The target was a tail assembly chaperone.

Target sequence: MSVRIDTTADLELGRYADDEWTNVASVRPALIAPIDLEDGRGARIRFNADLGAIADTAEVIVPFTDLAEFVDQVRDGDIDGFEDALDHLPPRGKSRKYIDAYTLGQVEARGRAE

Starting binder: RRIRFESEKPRAYVRLSNKGGTREPPVILASDDPDILEIEIPNLEDPGDYYTVRVPLEDQLDVMRQ

The predicted pose of the binder on its target:
């Protein structure tokens, strides 16, 4: 069952040279939906890109396990949800590990205030 | 500076309808914007060259959390 079809913003297609981004195109419409894989599920992203080396229809599939590991280990790797909640900061992490820790930190912060 | 994440399992996919495709693991990059996921797309006409597509992270998380 698909619950999302269009992305909430244009996809930006580009290149890096010397760590500097060069935008090549803003791509719309872009479609994203879950897809079954041989050993799990993933996000399938479909878009049109008529940029020579890119076909007029492209598909990129990111397995959910890869996405979850990236968010946990790379995006959220240096932040701590428990400590953020104790410090009364708004949540900034997206991983399950971060969110669970943030919830526990909120409970702890409330207990300390009592 | 970008941080590269490469999956250890060879099950990720890039498919290009007119030029073939690959079943290589995706190369996911952290961007300076933590709300954007970057994914490398190989240039099938110039091996070793890549384009990068920037995708809103929340769109992918919304799909995963269903």
């Amino acid at each position: 069952m698909s619950v999302r079809i269009d992305t909430t913003a244009d996809l930006e297609l580009g290149r890096y040279a010397d760590d500097e981004w060069t935008n090549v195109a803003s791509v719309r419409p872009a479609l994203i939906a879950p897809i079954d894989l041989e050993d799990g599920r993933g996000a399938r992203i479909r878009f049109n890109a008529d940029l020579g080396a890119i076909a007029d229809t492209a598909e990129v599939i990111v397995p959910f396990t890869d996405l979850a590991e990236f968010v946990d280990q790379v995006r959220d790797g240096d932040i701590d949800g428990f400590e953020d909640a104790l410090d009364h900061l708004p949540p900034r992490g997206k991983s399950r590990k971060y969110i669970d820790a943030y919830t526990l930190g909120q409970v702890e912060a409330r207990g300390r205030a009592e | 500076r970008r941080i590269r994440f490469e999956s250890e399992k060879p099950r990720a996919y890039v498919r290009l309808s007119n030029k073939g495709g690959t079943r290589e693991p995706p190369v996911i990059l952290a961007s300076d914007d933590p709300d954007i996921l970057e994914i490398e797309i190989p240039n099938l006409e110039d091996p070793g060259d890549y384009y990068t597509v920037r995708v809103p992270l929340e769109d992918q998380l919304d799909v995963m959390r269903q």

All structures and outcomes here were predicted rather than measured, and real binding may differ.

## Round 1: positions 52 and 53

Under p.Thr52Ile and p.Val53Met, both in the binder's fifth strand, predicted affinity went up. Ile52 kept threonine's backbone hydrogen bond to target Gly14 and its contact with Trp21. Met53 reached beyond target Leu11 to Leu13, Val27 and Phe47, plausibly filling more hydrophobic space, though the pose also shifted. This became the working design.

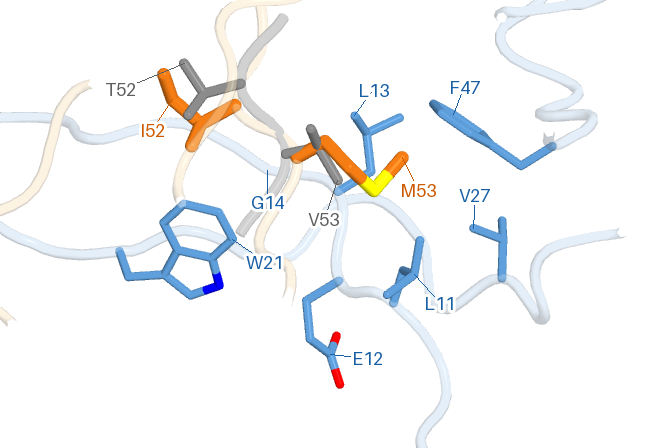
Here are p.Thr52Ile and p.Val53Met, old side chains gray and new ones orange, with target residues including Leu11, Trp21 and Phe47 in blue. Only one of the repeated predictions is pictured each time, with dashes for its possible hydrogen bonds; the description keeps to bonds found in a majority of the models.

## Round 2: positions 12, 53 and 56

Versus the working design, p.Ala12Ser, p.Met53Val and p.Pro56Lys together were predicted to bind far worse. Binder Met53 had nestled among hydrophobic side chains, while Ala12 and Pro56 had only grazed the target. The variant could not be placed reliably, so we cannot assign blame. It was dropped.

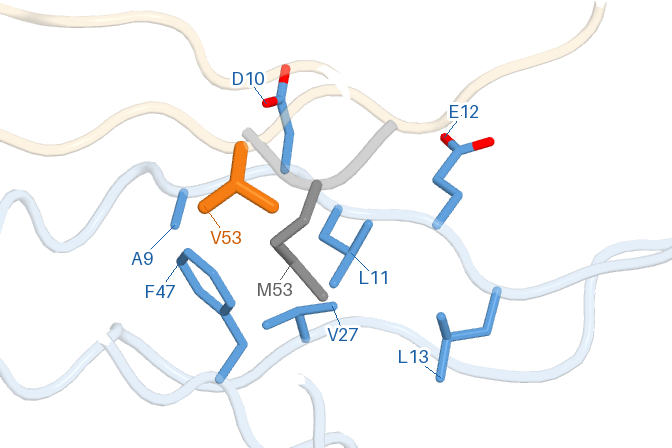
This is p.Met53Val among target Leu11, Leu13, Val27 and Phe47.

## Round 3: positions 2 and 57

Once p.Arg2Val and p.Leu57Asp were introduced, the modelled interaction weakened sharply, leaving no trustworthy pose. Binder Arg2 had rested on target Tyr16, and Leu57 had brushed target Ile5 and Val71. A charge in that greasy spot may have been costly, but neither replacement was tested alone. Neither stayed.

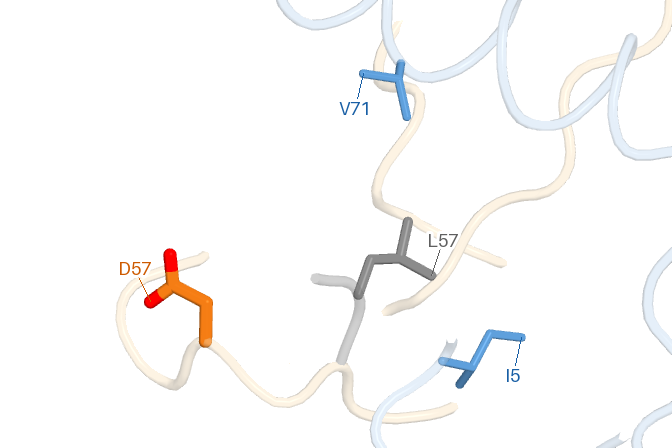
Laid onto the earlier pose, p.Leu57Asp appears with target Ile5 and Val71.

## Round 4: positions 11 and 49

Under the loop replacements p.Arg11Leu and p.Asp49Ala, computed affinity fell steeply. Binder Arg11 had touched target Leu37, and Asp49 had formed a salt bridge with target Arg15. Alanine cannot make that bridge, a possible cause, although no dependable structure emerged. The working design stood.

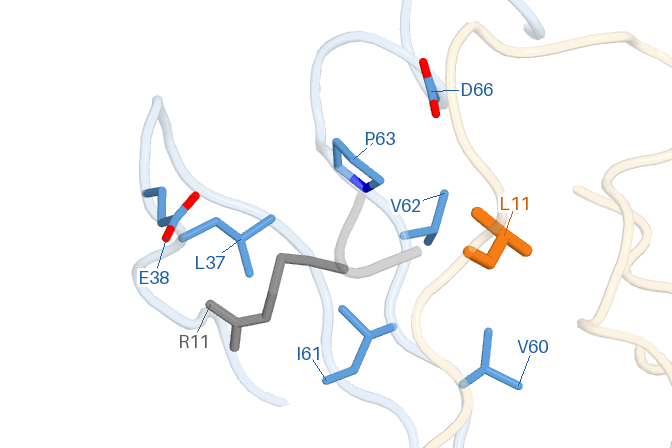
Here p.Arg11Leu is overlaid on the earlier pose, near target Leu37, Pro63 and Asp66.

## Round 5: position 56

Against the working design, p.Pro56Lys alone was expected to bind far worse, and was discarded. This fifth-strand proline had only skimmed target Ile5, Asp6, Ala9 and Leu11, and the variant had no convincing placement. Such light contacts did not explain so large a loss.

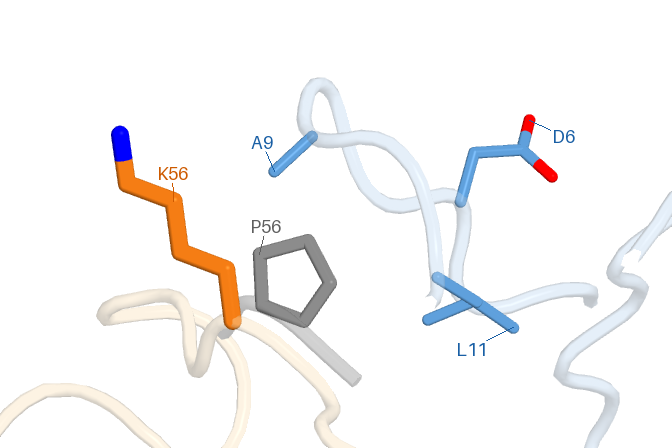
We see p.Pro56Lys beside target Asp6, Ala9 and Leu11.

## Round 6: positions 13 and 52

Once p.Tyr13Arg and p.Ile52Thr were introduced, the predicted interaction persisted much as before, despite a shifted pose. Binder position 13 lost a hydrogen bond to target Glu59 but kept its backbone pairing with Ile61, and position 52 still paired with target Gly14. Backbone bonds can survive a side-chain swap, which may explain the tolerance. Neither was adopted.

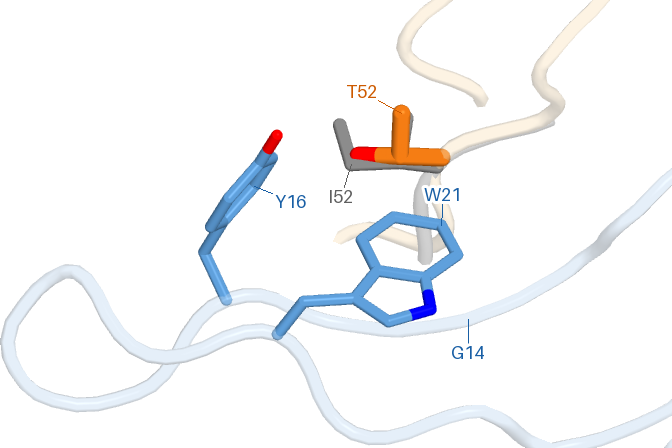
This is p.Ile52Thr with target Gly14, Tyr16 and Trp21.

## Round 7: positions 25, 53 and 56

Under p.Pro25Ala, p.Met53Val and p.Pro56Lys, predicted affinity rose, and all three entered the working design. Binder Val53 kept target Leu11 and Phe47 but gave up Leu13 and Val27, while neither Ala25 nor Lys56 touched the target steadily. Those contacts did not explain the gain. Remember that Lys56 had twice appeared in much poorer variants. Perhaps removing the second strand's proline let the binder accommodate it.

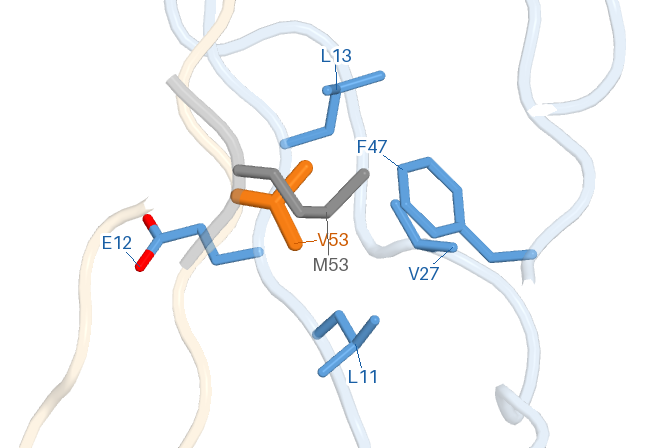
Here is p.Met53Val near target Leu11, Leu13, Val27 and Phe47.

## Round 8: positions 11, 52 and 60

Versus the working design, p.Arg11Asn, p.Ile52Thr and p.Gln60Ile were predicted to bind about equally well. Binder Asn11 gained a backbone hydrogen bond to target Asp66, and Thr52 kept isoleucine's contacts. Position 60 extended from target Ile32 to Ile45 and Leu67. The additions brought no net benefit, and nothing was carried forward.

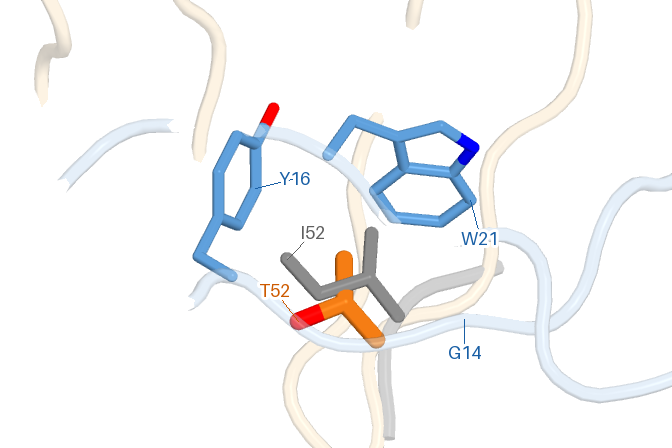
We see p.Ile52Thr alongside target Gly14, Tyr16 and Trp21.

## Round 9: position 16

Once p.Leu16His was introduced into the binder's first strand, the computed interaction weakened greatly, with no credible pose. Leucine had leaned on target Ala55, and a polar ring probably suited that nonpolar spot poorly. Leucine stayed.

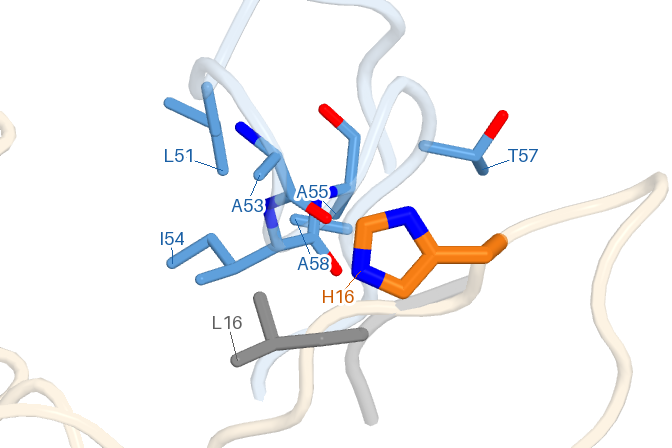
Superimposed on the earlier pose, p.Leu16His appears near target Ile54, Ala55 and Ala58.

## Round 10: positions 17, 41 and 45

Under p.Ser17Glu, p.Ile41Tyr and p.Glu45Asp, expected affinity went down. Binder Glu17 kept its backbone pairing and added a hydrogen bond to target Thr57, while position 41 remained marginal. The shorter Asp45 lost glutamate's contact with target Ile54, one possible contributor. All three were set aside.

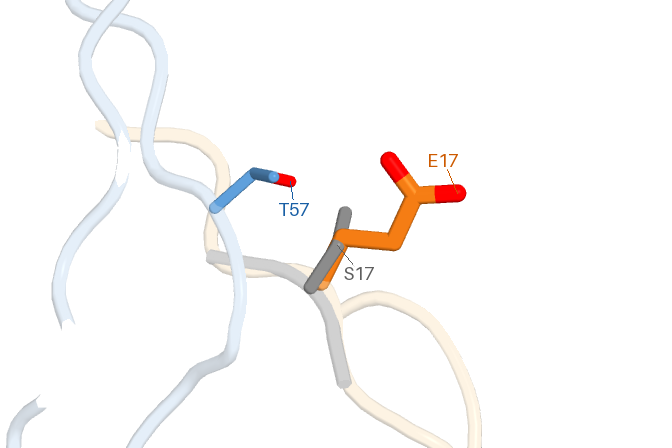
This is p.Ser17Glu beside target Thr57.

## Round 11: positions 13, 17 and 63

Compared with the working design, p.Tyr13Arg, p.Ser17Thr and p.Val63Ala bound about equally well in the prediction. Binder position 13 still paired with target Ile61, and position 17 with target Asp56 and Thr57, all through the backbone. Position 63 stayed peripheral. The working design was unchanged.

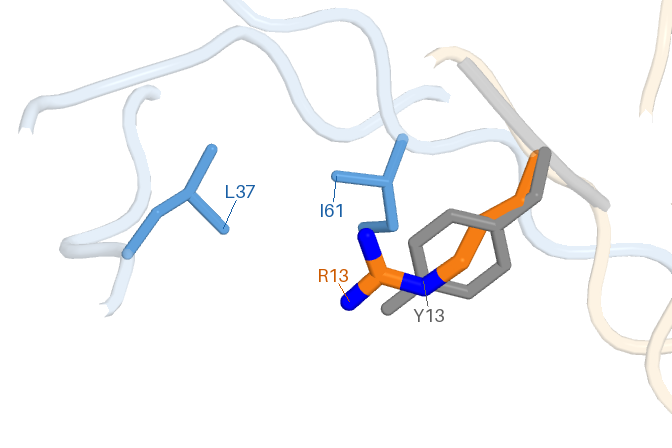
Here is p.Tyr13Arg with target Leu37 and Ile61.

## Round 12: positions 16 and 50

With p.Leu16Val and p.Tyr50Ala introduced, the modelled interaction remained about as strong. Binder Val16 met target Ala58 instead of Ala55, suggesting that another aliphatic side chain could serve. Position 50 lost its packing and backbone bond with target Tyr16, without evident net cost. Neither was kept.

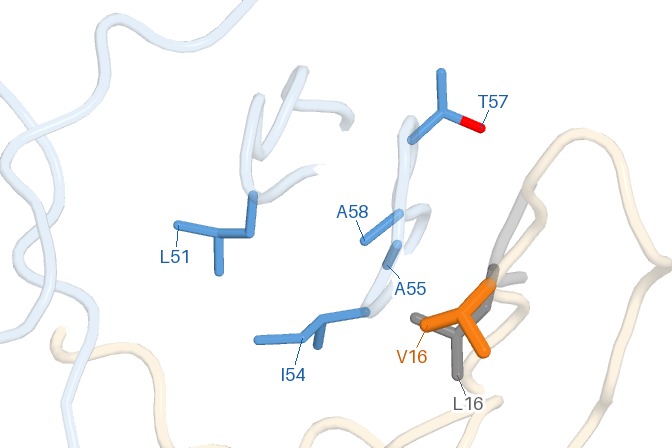
We see p.Leu16Val near target Ala55 and Ala58.

## Round 13: position 60

Under p.Gln60Ile alone, predicted affinity held steady. At the end of the binder's fifth strand, isoleucine traded glutamine's contact with target Ile32 for Ile45 and Leu67. This hydrophobic match offered no apparent advantage, so glutamine remained.

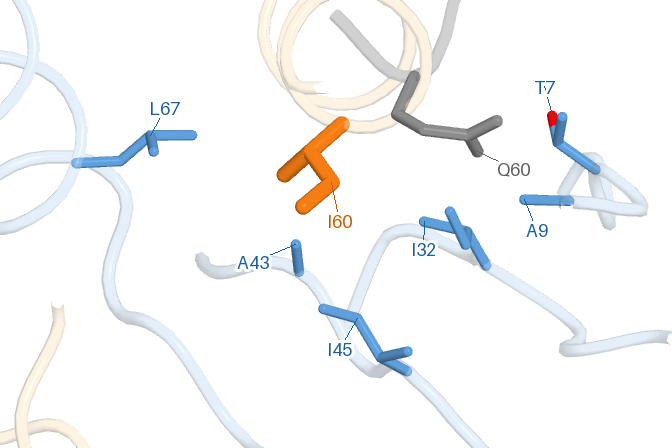
This is p.Gln60Ile among target Ile32, Ile45 and Leu67.

## Round 14: positions 29 and 64

Versus the working design, p.Leu29Lys with p.Met64Leu was predicted to bind far worse, and could not be positioned with confidence. Binder Leu29 had lain against target Val62 and Phe70, and Met64 against target Ala43, Phe64 and Leu67. Putting a charge on a hydrophobic patch seemed the likelier problem, though that was not isolated. Both were dropped.

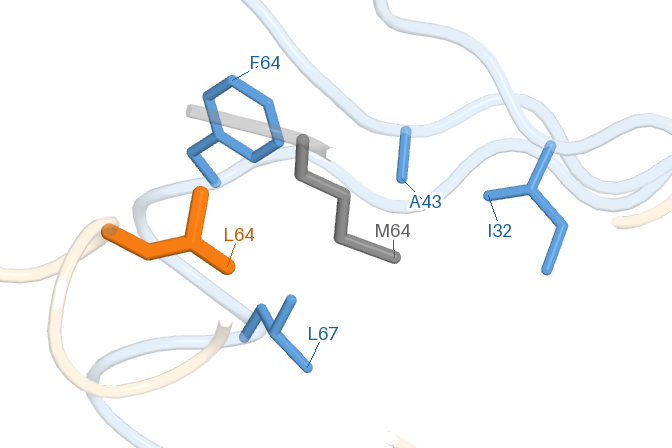
Placed on the earlier pose, p.Met64Leu appears with target Ala43, Phe64 and Leu67.

## Round 15: position 12

Once p.Ala12Ser was introduced, just before the binder's first strand, the predicted interaction strengthened. Alanine had touched target Val62, whereas serine hydrogen-bonded to target Asp66 through both backbone and hydroxyl. Binder Glu6 also engaged target Gln73 and Lys97, but it had done so in earlier ties, making serine's bonds the more plausible cause. Ser12 joined the working design.

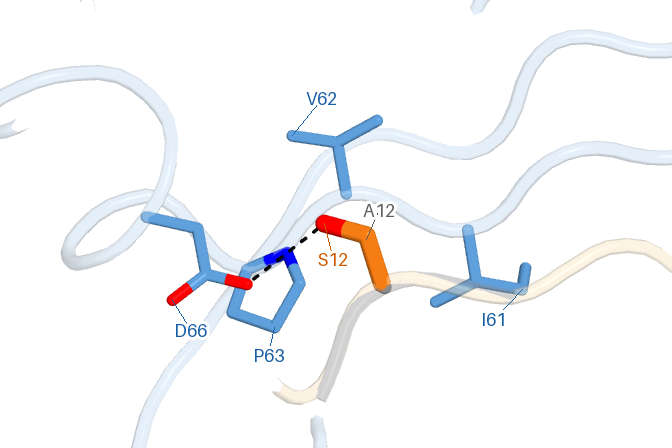
Here is p.Ala12Ser beside target Val62, Pro63 and Asp66.

## Round 16: positions 51 and 59

Under p.Tyr51Phe and p.Asp59Ala, computed affinity hardly moved. Binder Phe51 still lay against target Arg15, Leu51 and Ile54, but lost Leu13 and the hydrogen bonds to the Leu51 and Gly52 backbone. Ala59 gave up a salt bridge to target Arg75. Those polar links seemed dispensable, though neither replacement was adopted.

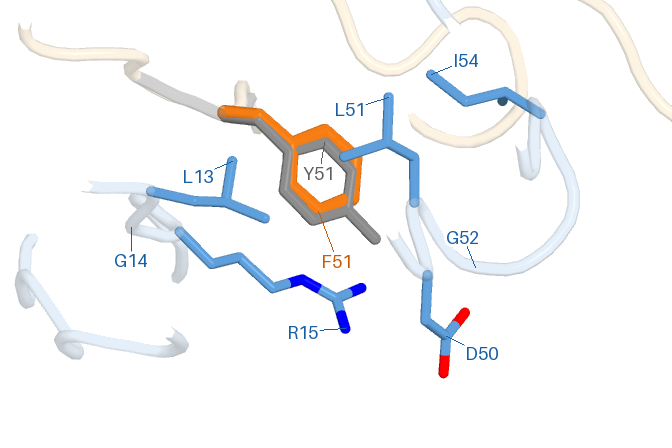
We see p.Tyr51Phe with target Arg15, Leu51, Gly52 and Ile54.

## Round 17: positions 16, 18 and 45

Against the working design, p.Leu16Gly, p.Asn18Met and p.Glu45Leu were expected to bind worse. Binder Gly16 had no side chain to press against target Ala55. Met18 reached target Ile54 but lost a hydrogen bond to the Ala53 backbone, and Leu45 let go of target Ile54. Any of these losses could have mattered, and the set was discarded.

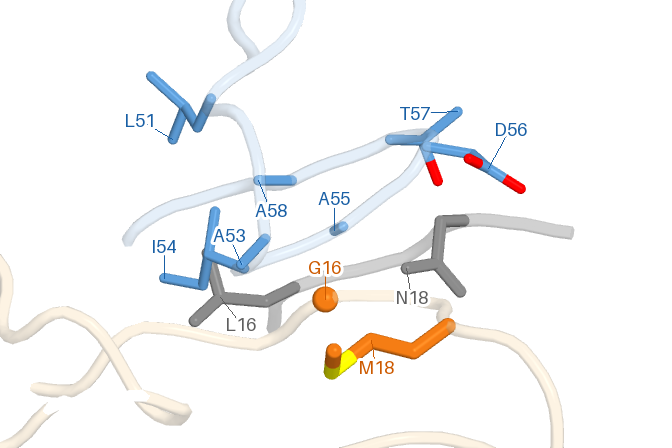
These are p.Asn18Met and p.Leu16Gly near target Ala53, Ile54 and Ala55.

## Round 18: positions 37 and 53

Once p.Leu37Val and p.Val53Tyr were introduced, the modelled interaction weakened. Binder Val37 kept target Phe70 and added Leu67, while Tyr53 still met target Leu11 and Phe47. Tyrosine may have been too bulky or polar, since the binder's nearby Val55 and Lys56 lost contacts, but it was not tested alone. Neither was retained.

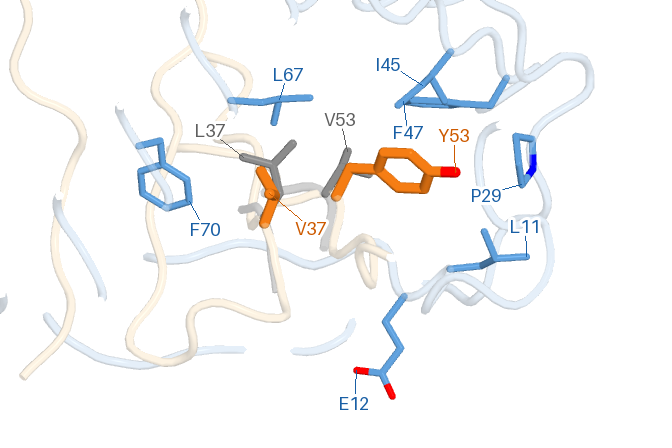
Here are p.Val53Tyr and p.Leu37Val with target Leu11, Phe47, Leu67 and Phe70.

## What the predictions favored

The best design overall came from round 15 and was predicted to bind far better than the start. It carried p.Ala12Ser, p.Pro25Ala, p.Thr52Ile and p.Pro56Lys.

Its sequence: RRIRFESEKPRSYVRLSNKGGTREAPVILASDDPDILEIEIPNLEDPGDYYIVRVKLEDQLDVMRQ

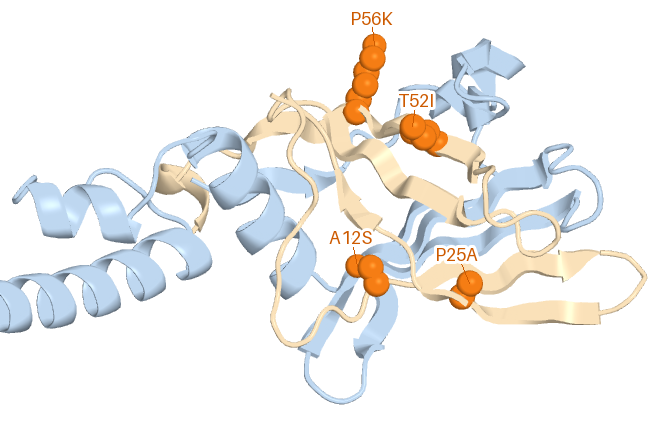
The whole complex shows the target in pale blue, the binder in pale orange, and side chains differing from the start as orange spheres.

So what did this target want? The predictions favored two binder strands paired with the target's backbone: positions 13 to 17 along target Asp56 to Ile61, and positions 50 to 60 along target Ser2 to Tyr16. Within them, positions 13, 17, 52 and 60 tolerated other side chains.

Around that framework, they favored leucine or valine at binder position 16, valine or methionine at 53, and serine at 12, facing target Asp66. Either tyrosine or phenylalanine served at 51. With less certainty, because replacements came together, they favored keeping the binder's leucines at 29 and 57, Glu45 against target Ile54, and Asp49 opposite target Arg15.

They argued against histidine at binder position 16, and against lysine at 56 without the accompanying Ala25 and Val53. More tentatively, they disfavored glycine at 16, tyrosine at 53, and charges at 29 or 57, where the target offered hydrophobic surface.